Designing a minibinder for a Streptomyces SgcJ/EcaC family oxidoreductase

How can a small helical protein grip a site made largely of loops? This site, on a Streptomyces oxidoreductase of the SgcJ/EcaC family, mixes aromatic rings, prolines and alanines with acidic side chains and histidines. A binder must cover the nonpolar surface without burying polar groups that have no partner.

The target sequence is: MPDPEALHRSLLASWNARDAAGFAGHFTEDGTSIGFDGSTVLGREAIEEHLTGIFDDHDPAAYVALVREIRPLGADSALLRADAGMVPPGGTDIEPAANAVQSLVAVRDGAADRWRIALFQNTPAAFHGDPEAADDLTRELREALRAEQL

The starting binder, a 72-residue minibinder, is: MRRRPFTERDAGELDVQLAAGALMVYGPKAALEHLRRAIRRQERLGEEDAEILAEAIDEMVGILDRYERLRR

Folding the sequences together gives this model.
Amino acid sequence: MPDPEALHRSLLASWNARDAAGFAGHFTEDGTSIGFDGSTVLGREAIEEHLTGIFDDHDPAAYVALVREIRPLGADSALLRADAGMVPPGGTDIEPAANAVQSLVAVRDGAADRWRIALFQNTPAAFHGDPEAADDLTRELREALRAEQL
Amino acid sequence: MRRRPFTERDAGELDVQLAAGALMVYGPKAALEHLRRAIRRQERLGEEDAEILAEAIDEMVGILDRYERLRR
């Protein structure tokens, strides 16, 4: 069975390290990344180029995440669902406006033990009409952040 | 849980949320594209809704200011 949790953790670690090649290397050749505002980047090479541009121009916020669900989709694929938040560069706390819901589809890619990302999506956790749900998520993410810092 | 209908003010508040997230990921230029959309929507709202959305826009300006200070 694949370990989508390790793949997801390694993906976010690459972002937090500003490692565009490492981030993109987690994807299949034709993998898709969908950003917070819905912007879509198709293919590993395009993903690396896109992130290189981001990291060259800006110092983006760092991810903190909570894995919520891991589900096999078949022998060669799995789904991971997570919630995430971000800490601004130089900051120490979650910025709730950037809280997100994440989906990750992992697939077997090539050799039997090679697993990569076919889809990664990080979209707003808007919680329209449910401010209590939004506050609850922020609280959980802050707890996760504090646990990482210990 | 019952959710109320999605209104024009809600769309404006989502534009502000998109601006904040875009700031955190892509930087100020991307954030401004979403913020301009929120401002245009504010201009089309009734007075009470426009004032509420203005508060969300003001919060976004605060987020931008904090971001710029922290990334120095």

Every structure and effect described here comes from computational prediction, not measurement. Each design is compared with the baseline, the best binder so far. Substitutions are always in the binder.

Design 1. Q: What happens with tyrosine in place of Asp10, valine in place of Leu14 and glutamine in place of Pro28? A: The combination is predicted to be severely damaging. In the baseline, Asp10 hydrogen-bonds to target His128, while Leu14 and Pro28 only graze target Ala126 and His58, respectively. The new complex cannot be modelled reliably, and no single substitution can be blamed.

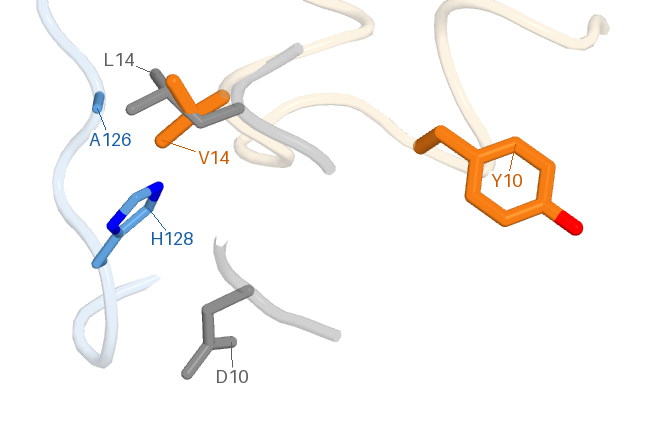
Valine in place of Leu14 and tyrosine in place of Asp10 near target Ala126 and His128, with old side chains gray, new ones orange and target residues blue. The close-ups each come from a single predicted structure, whose polar contacts are dashed; some don't hold up in repeat predictions, and the text doesn't count them.

Design 2. Q: How does glutamate in place of His34, in the second helix, fare? A: Predicted binding is reduced. His34 lies against target Asp37 and hydrogen-bonds to it. The variant has no dependable structure, but putting one carboxylate beside another plausibly trades that bond for repulsion.

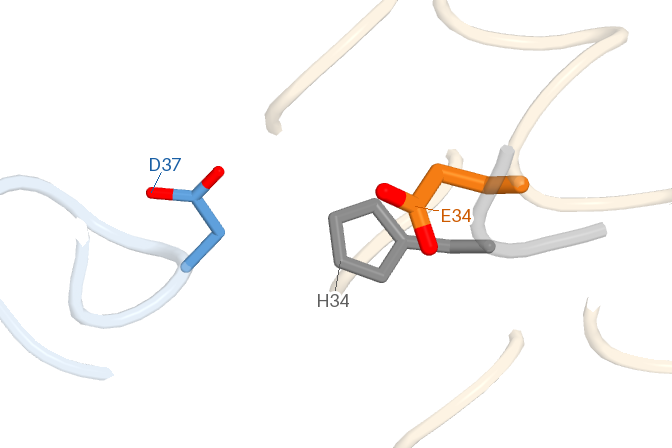
Glutamate in place of His34, with target Asp37.

Design 3. Q: What about valine in place of Met24, in the first helix? A: It is computed to be unfavorable. Met24 makes a backbone-to-backbone hydrogen bond with target Ala61 and nestles among Ala61, Pro88, Glu95 and Ala98. Valine keeps the bond but touches only Ala61, suggesting that methionine's reach matters. Elsewhere, binder Arg4 and Asp10 lose target His128, while Tyr26 gains a hydrogen bond to the backbone of target Phe36.

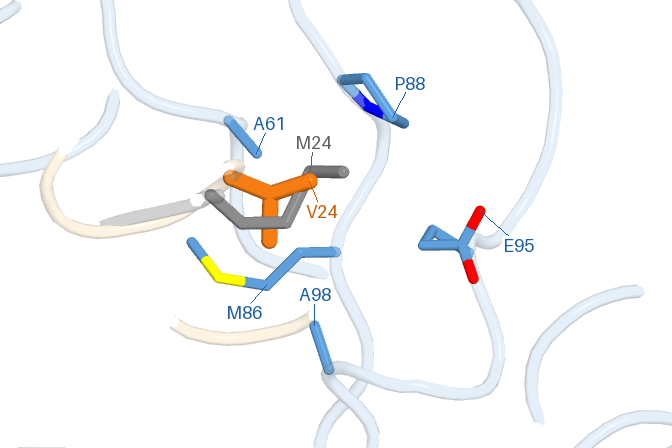
Valine in place of Met24, with target Ala61, Pro88, Glu95 and Ala98.

Design 4. Q: What follows from valine in place of both Ala22 and Leu70? A: The pair is predicted to be harmful. Ala22 just brushes target Phe36, and Leu70, in the third helix, rests on the target loop at Pro88, Gly90 and Gly91. With no trustworthy model of the variant, this design alone cannot separate the two effects.

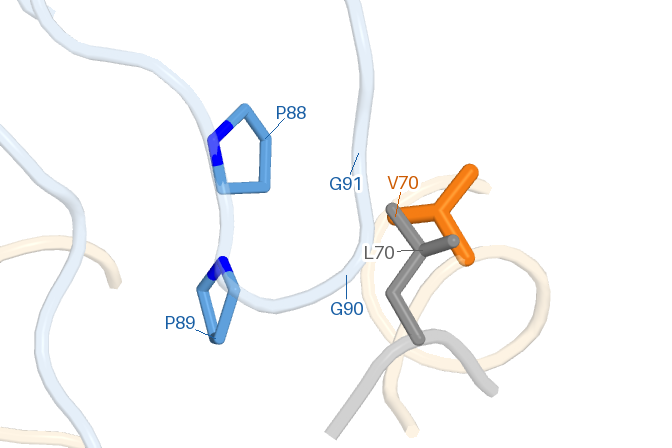
Valine in place of Leu70, with target Pro88 through Gly91.

Design 5. Q: And alanine in place of Pro5, aspartate in place of Gln17 and tyrosine in place of Leu18? A: Predicted binding is sharply reduced. Pro5 is peripheral, but Gln17 hydrogen-bonds to the backbone of target Ala125, and Leu18 covers target Phe36, Asp37 and Pro124. Aspartate lacks glutamine's donor amide and tyrosine needs more room, so either might interfere, though the new arrangement is too uncertain to tell.

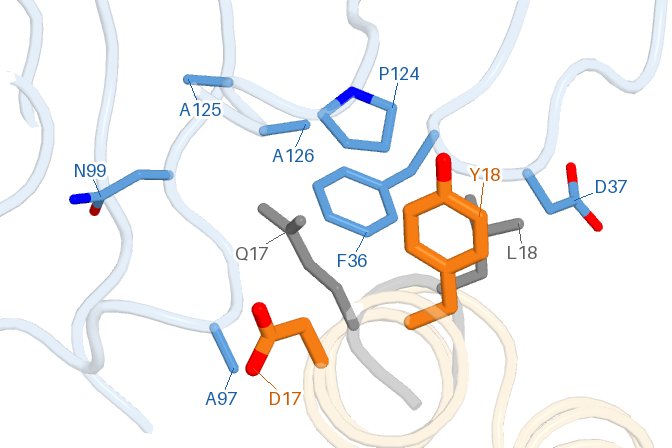
Aspartate in place of Gln17 and tyrosine in place of Leu18, with target Phe36, Asp37, Pro124 and Ala125.

Design 6. Q: What does valine in place of Leu70 do alone? A: It is predicted to be tolerated. The shorter side chain gives up target Pro88, Gly90 and Gly91 and settles on Pro89. This suggests that the loss in design 4 comes from valine at position 22, alone or in combination. The baseline stays.

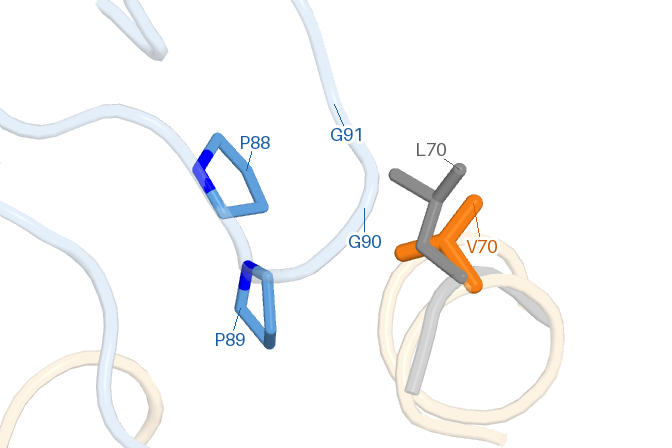
Valine in place of Leu70, with target Pro88, Pro89, Gly90 and Gly91.

Design 7. Q: How about serine in place of Asp10 and leucine in place of both Ala20 and Met24? A: Together they are computed to be highly unfavorable. They alter the residues facing target His128, Ala97 and the patch around Ala61, respectively. Branched leucine may fit poorly where flexible methionine lies, but no credible complex emerges to identify the cause.

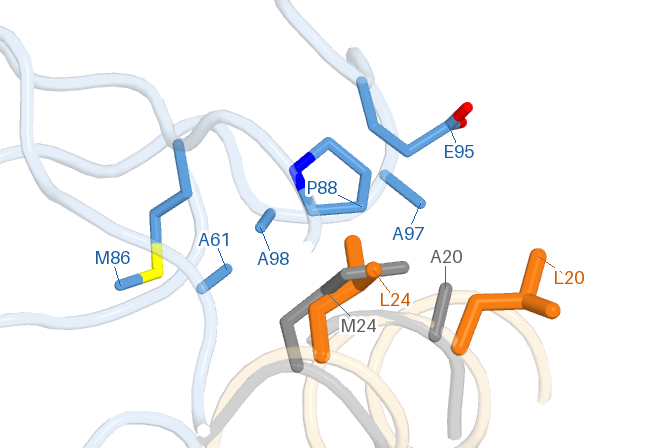
Leucine in place of Met24 and Ala20, with target Ala61, Pro88, Glu95 and Ala97.

Design 8. Q: What is the effect of methionine in place of Leu70? A: Predicted binding is essentially unchanged. Of leucine's partners in the target loop, methionine retains only Gly90. This position appears to accept nonpolar side chains of different shapes, and the baseline keeps leucine.

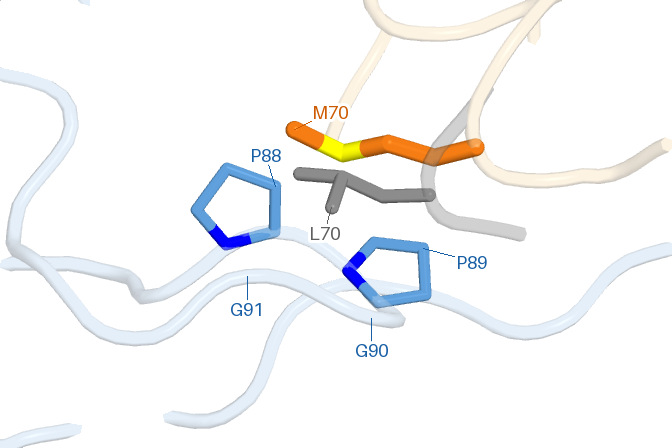
Methionine in place of Leu70, with target Pro88 through Gly91.

Design 9. Q: What if glutamine in place of Phe6 accompanies valine in place of Leu70? A: This is predicted to be damaging. Phe6, in the binder's opening loop, leans on target His128, whereas glutamine finds no lasting partner. Val70 again meets target Pro89. Binder Arg4 and Asp10 also stop resting against His128, and Gln17 loses its bond to target Ala125. Since Val70 alone is tolerated, removing the aromatic ring is the likelier cause.

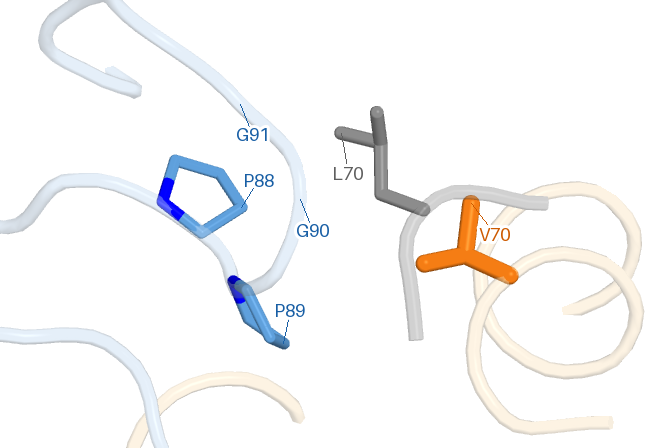
Valine in place of Leu70, beside the target loop from Pro88 to Gly91.

Design 10. Q: How does the binder respond to alanine in place of Gly21, valine in place of Tyr26 and glutamine in place of Leu70? A: Predicted binding is greatly reduced. Gly21 skims target Phe36, Ala97 and Ala98. Tyr26 lies on target Ile54 and hydrogen-bonds to Ser39 and, through its backbone, to His58. Leu70 offers nonpolar surface to the Pro88 loop. The variant cannot be placed with confidence, leaving the cause unresolved.

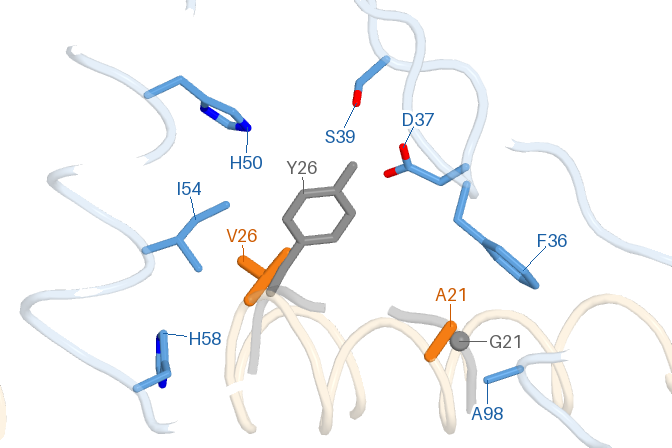
Valine in place of Tyr26 and alanine in place of Gly21, with target Phe36, Ser39, Ile54 and His58.

Design 11. Q: What comes of valine in place of both Leu14 and Leu18? A: The pair is predicted to be harmless. Position 14 remains marginal beside target Ala126. Val18 keeps target Asp37 but loses Phe36 and Pro124, and binder Arg4 slips off target His128. Leucine's full reach seems dispensable here, but without a gain the baseline stands.

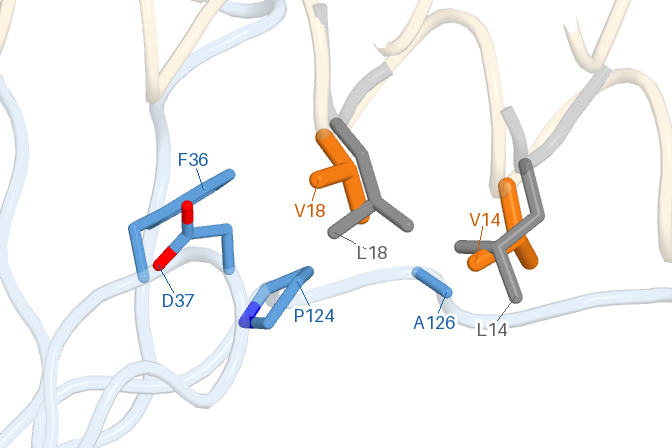
Valine in place of Leu18 and Leu14, with target Phe36, Asp37, Pro124 and Ala126.

Design 12. Q: What about tyrosine in place of Arg4 and lysine in place of Gly27, both in loops? A: Predicted binding is about the same, so neither is kept. Where Arg4 lies against target His128, Tyr4 bonds to it through its backbone and touches Gly129. Position 27 shifts from grazing target His58 to grazing His50. Binder Gln17, Ala20 and Met24 gain contacts while Asp10 and Tyr26 lose hydrogen bonds, so the changes may cancel.

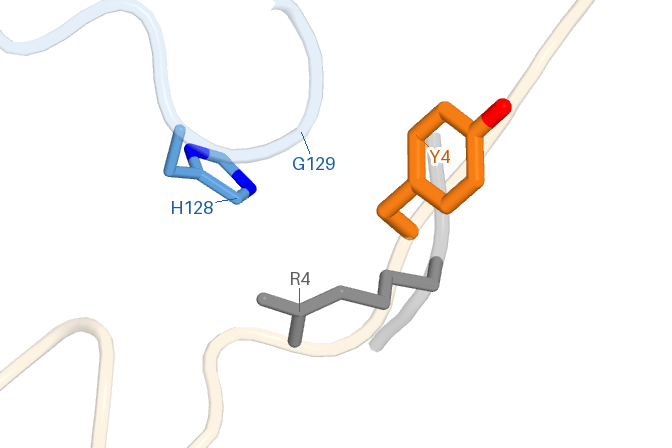
Tyrosine in place of Arg4, with target His128 and Gly129.

Design 13. Q: How do lysine in place of Arg3 and valine in place of Ala20 fare? A: They are predicted to be tolerated, without displacing the baseline. Position 3 stays positive and hardly reaches target His128. Val20 sits on target Ala97 as alanine does, suggesting room for a slightly larger nonpolar group.

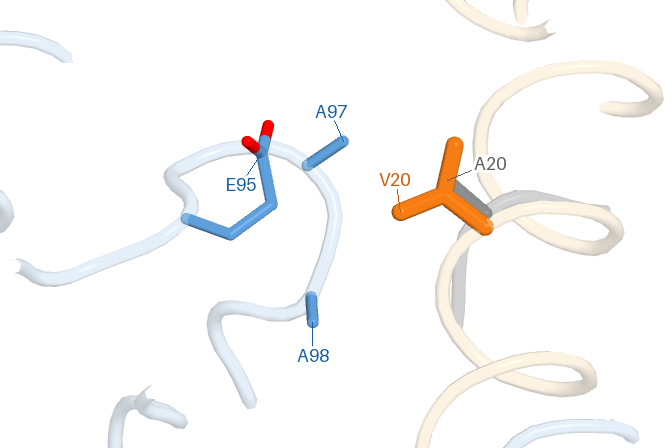
Valine in place of Ala20, with target Glu95, Ala97 and Ala98.

Design 14. Q: What results from phenylalanine in place of Arg3, alanine in place of Leu18 and tryptophan in place of Val25? A: The set is predicted to be very harmful. Arg3 is peripheral, Leu18 covers target Phe36, and Val25 fits against target Trp15 and Met86. Alanine removes nonpolar surface and tryptophan could overfill valine's space, but without a reliable structure both explanations are guesses.

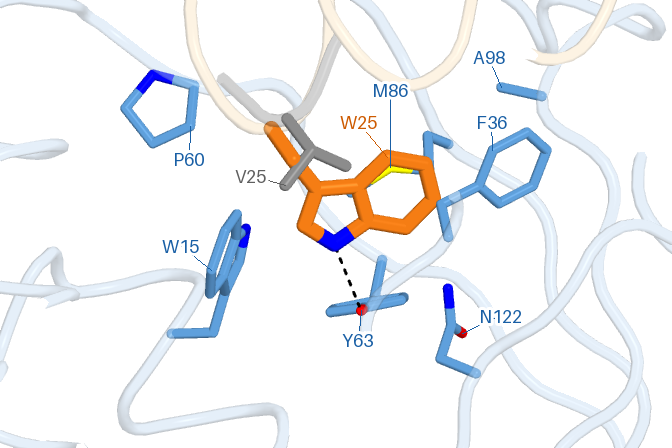
Tryptophan in place of Val25, with target Trp15, Phe36, Tyr63 and Met86.

Design 15. Q: What happens with histidine in place of Gly21 and phenylalanine in place of Tyr26? A: Predicted binding is improved, and this becomes the baseline. His21 presses against target Phe36, which glycine only skims. Phe26 lacks the hydroxyl that bonds to target Ser39, but keeps Ile54 and the backbone bond to His58, and adds His50. Binder Asp10 loses its bond to target His128. Fuller contact with Phe36 may explain the gain, although neither substitution is tested alone.

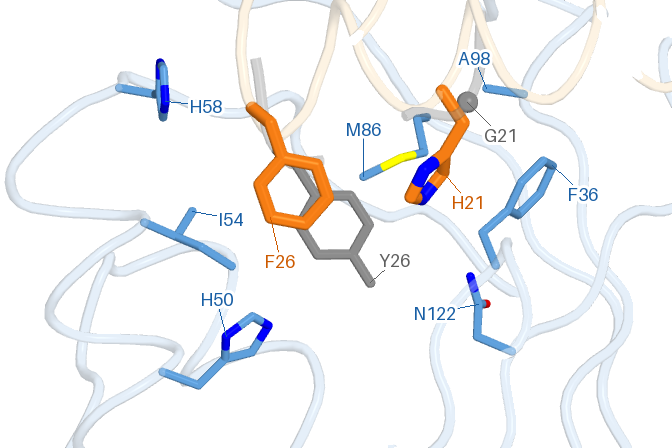
Phenylalanine in place of Tyr26 and histidine in place of Gly21, with target Phe36, His50, Ile54 and His58.

Design 16. Q: What about asparagine in place of His21 and arginine in place of Phe26? A: Predicted binding is unchanged, and the baseline holds. Asn21 still meets target Phe36, while Arg26 trades phenylalanine's contacts for a faint touch on target Ser39 and His58. Neither position appears to require a ring.

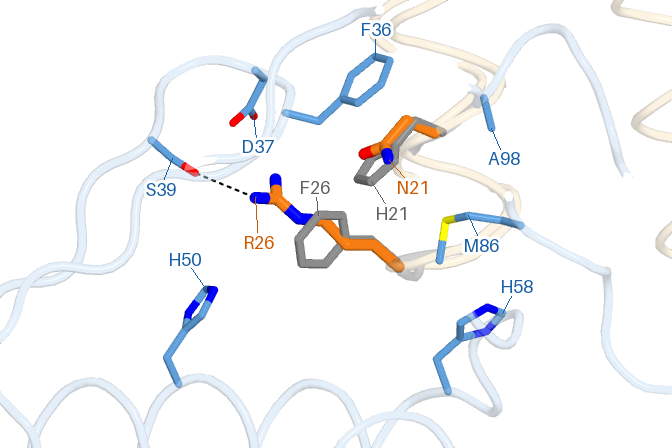
Asparagine in place of His21 and arginine in place of Phe26, with target Phe36, Ser39 and His58.

Design 17. Q: How do phenylalanine in place of Gln17 and tryptophan in place of Met24 perform? A: They are computed to be strongly unfavorable. Phenylalanine cannot replace glutamine's hydrogen bond to the target Ala125 backbone, and rigid tryptophan may not fit among target Ala61, Pro88 and Glu95. The modelled complex is too doubtful to show which matters.

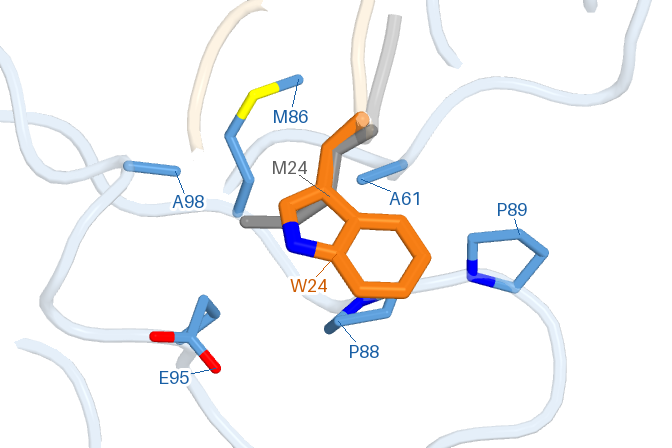
Tryptophan in place of Met24, with target Ala61, Met86, Pro88 and Glu95.

Design 18. Q: What does tyrosine in place of Arg4 do alone? A: It is predicted to be advantageous and is carried forward. In this baseline, Arg4 bonds through its backbone to target His128 and touches Gly129. Tyr4 lies against His128 and hydrogen-bonds to the backbones of both, perhaps steadying the loop. Binder Gln17 also gains target Phe36 and Ala97, while Met24 loses target Glu95. Design 12 shows no gain with this tyrosine, so its value seems to depend on the surrounding sequence.

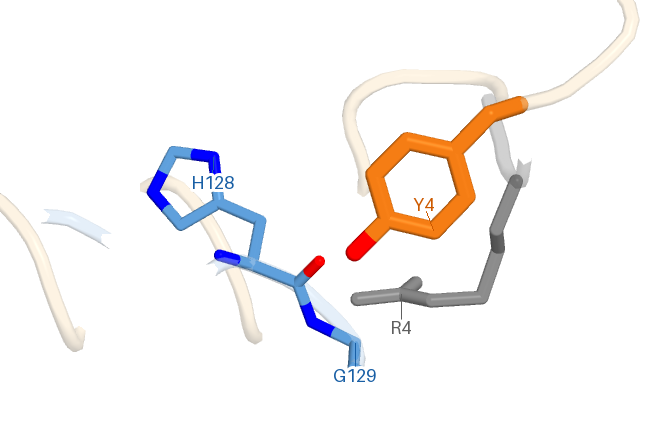
Tyrosine in place of Arg4, beside target His128 and Gly129.

Design 19. Q: What follows from methionine in place of Ala19, aspartate in place of Ala22 and arginine in place of Phe26? A: The combination is predicted to be helpful and becomes the baseline. Positions 19 and 22 have no persistent target contact before or after. Arg26 only brushes target His50, Ile54 and His58, giving up phenylalanine's closer fit and backbone bond. Elsewhere, binder Met24 gains target Met86 and Glu95, and Leu70 gains Pro88, while Gln17 loses Ala97 and Tyr67 loses Glu95. The substituted residues' own contacts do not explain the improvement.

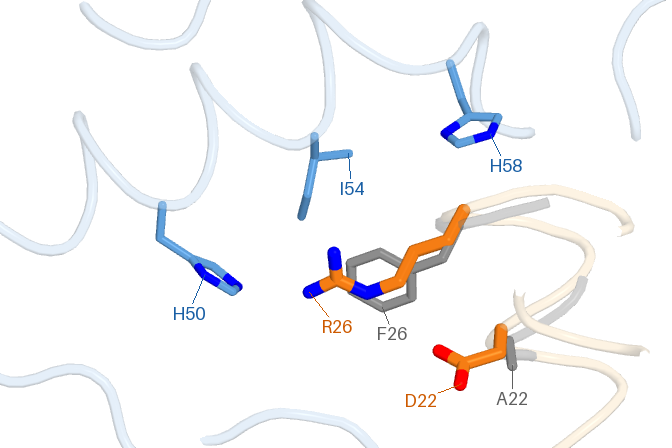
Arginine in place of Phe26 and aspartate in place of Ala22, with target His50, Ile54 and His58.

Design 19 is the best overall, with a confidently modelled interface and predicted binding far better than the starting binder's. It carries Tyr4, Met19, His21, Asp22 and Arg26.

Its sequence is: MRRYPFTERDAGELDVQLMAHDLMVRGPKAALEHLRRAIRRQERLGEEDAEILAEAIDEMVGILDRYERLRR

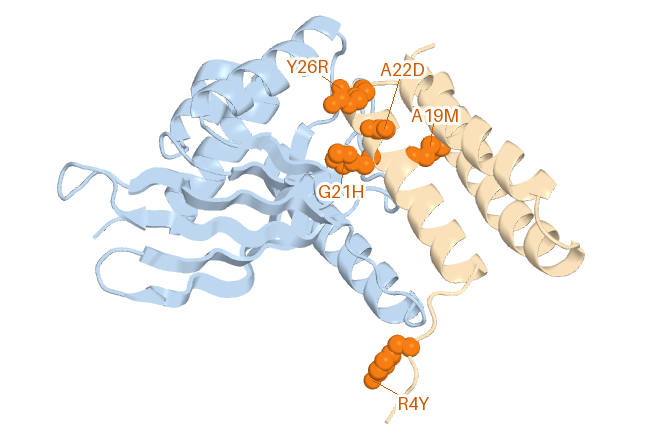
The final complex, with the target pale blue, the binder pale orange and side chains that differ from the start as orange spheres.

What does this target want from a binder? The predictions favor an interface carried by the first helix. Long, flexible Met24 spans target Ala61, Met86, Pro88 and Glu95, and compact, nonpolar Val25 meets Trp15, Ile54 and Met86. Binder Gln17 supplies a hydrogen bond to the target Ala125 backbone. Position 18 takes leucine or valine by target Asp37, position 20 a small nonpolar group on Ala97, and position 21 histidine or asparagine against Phe36.

From the third helix, Ile63 contacts target Glu95 and Arg66 forms a salt bridge with it, though neither is varied. Tyr67 and Leu70 cover target Pro88, with valine or methionine also tolerated at 70. Aromatic residues at binder positions 4 and 6 appear useful near target His128, although neither is among the final model's steady contacts. Position 26 accepts an aromatic ring or arginine.

The predictions argue against shortening Met24 to valine, putting glutamate at position 34 beside target Asp37 and, less directly, replacing Phe6 with glutamine or Ala22 with valine. Tryptophan at 24 or 25 and replacements for Gln17 also warrant caution, though they appear only alongside other substitutions.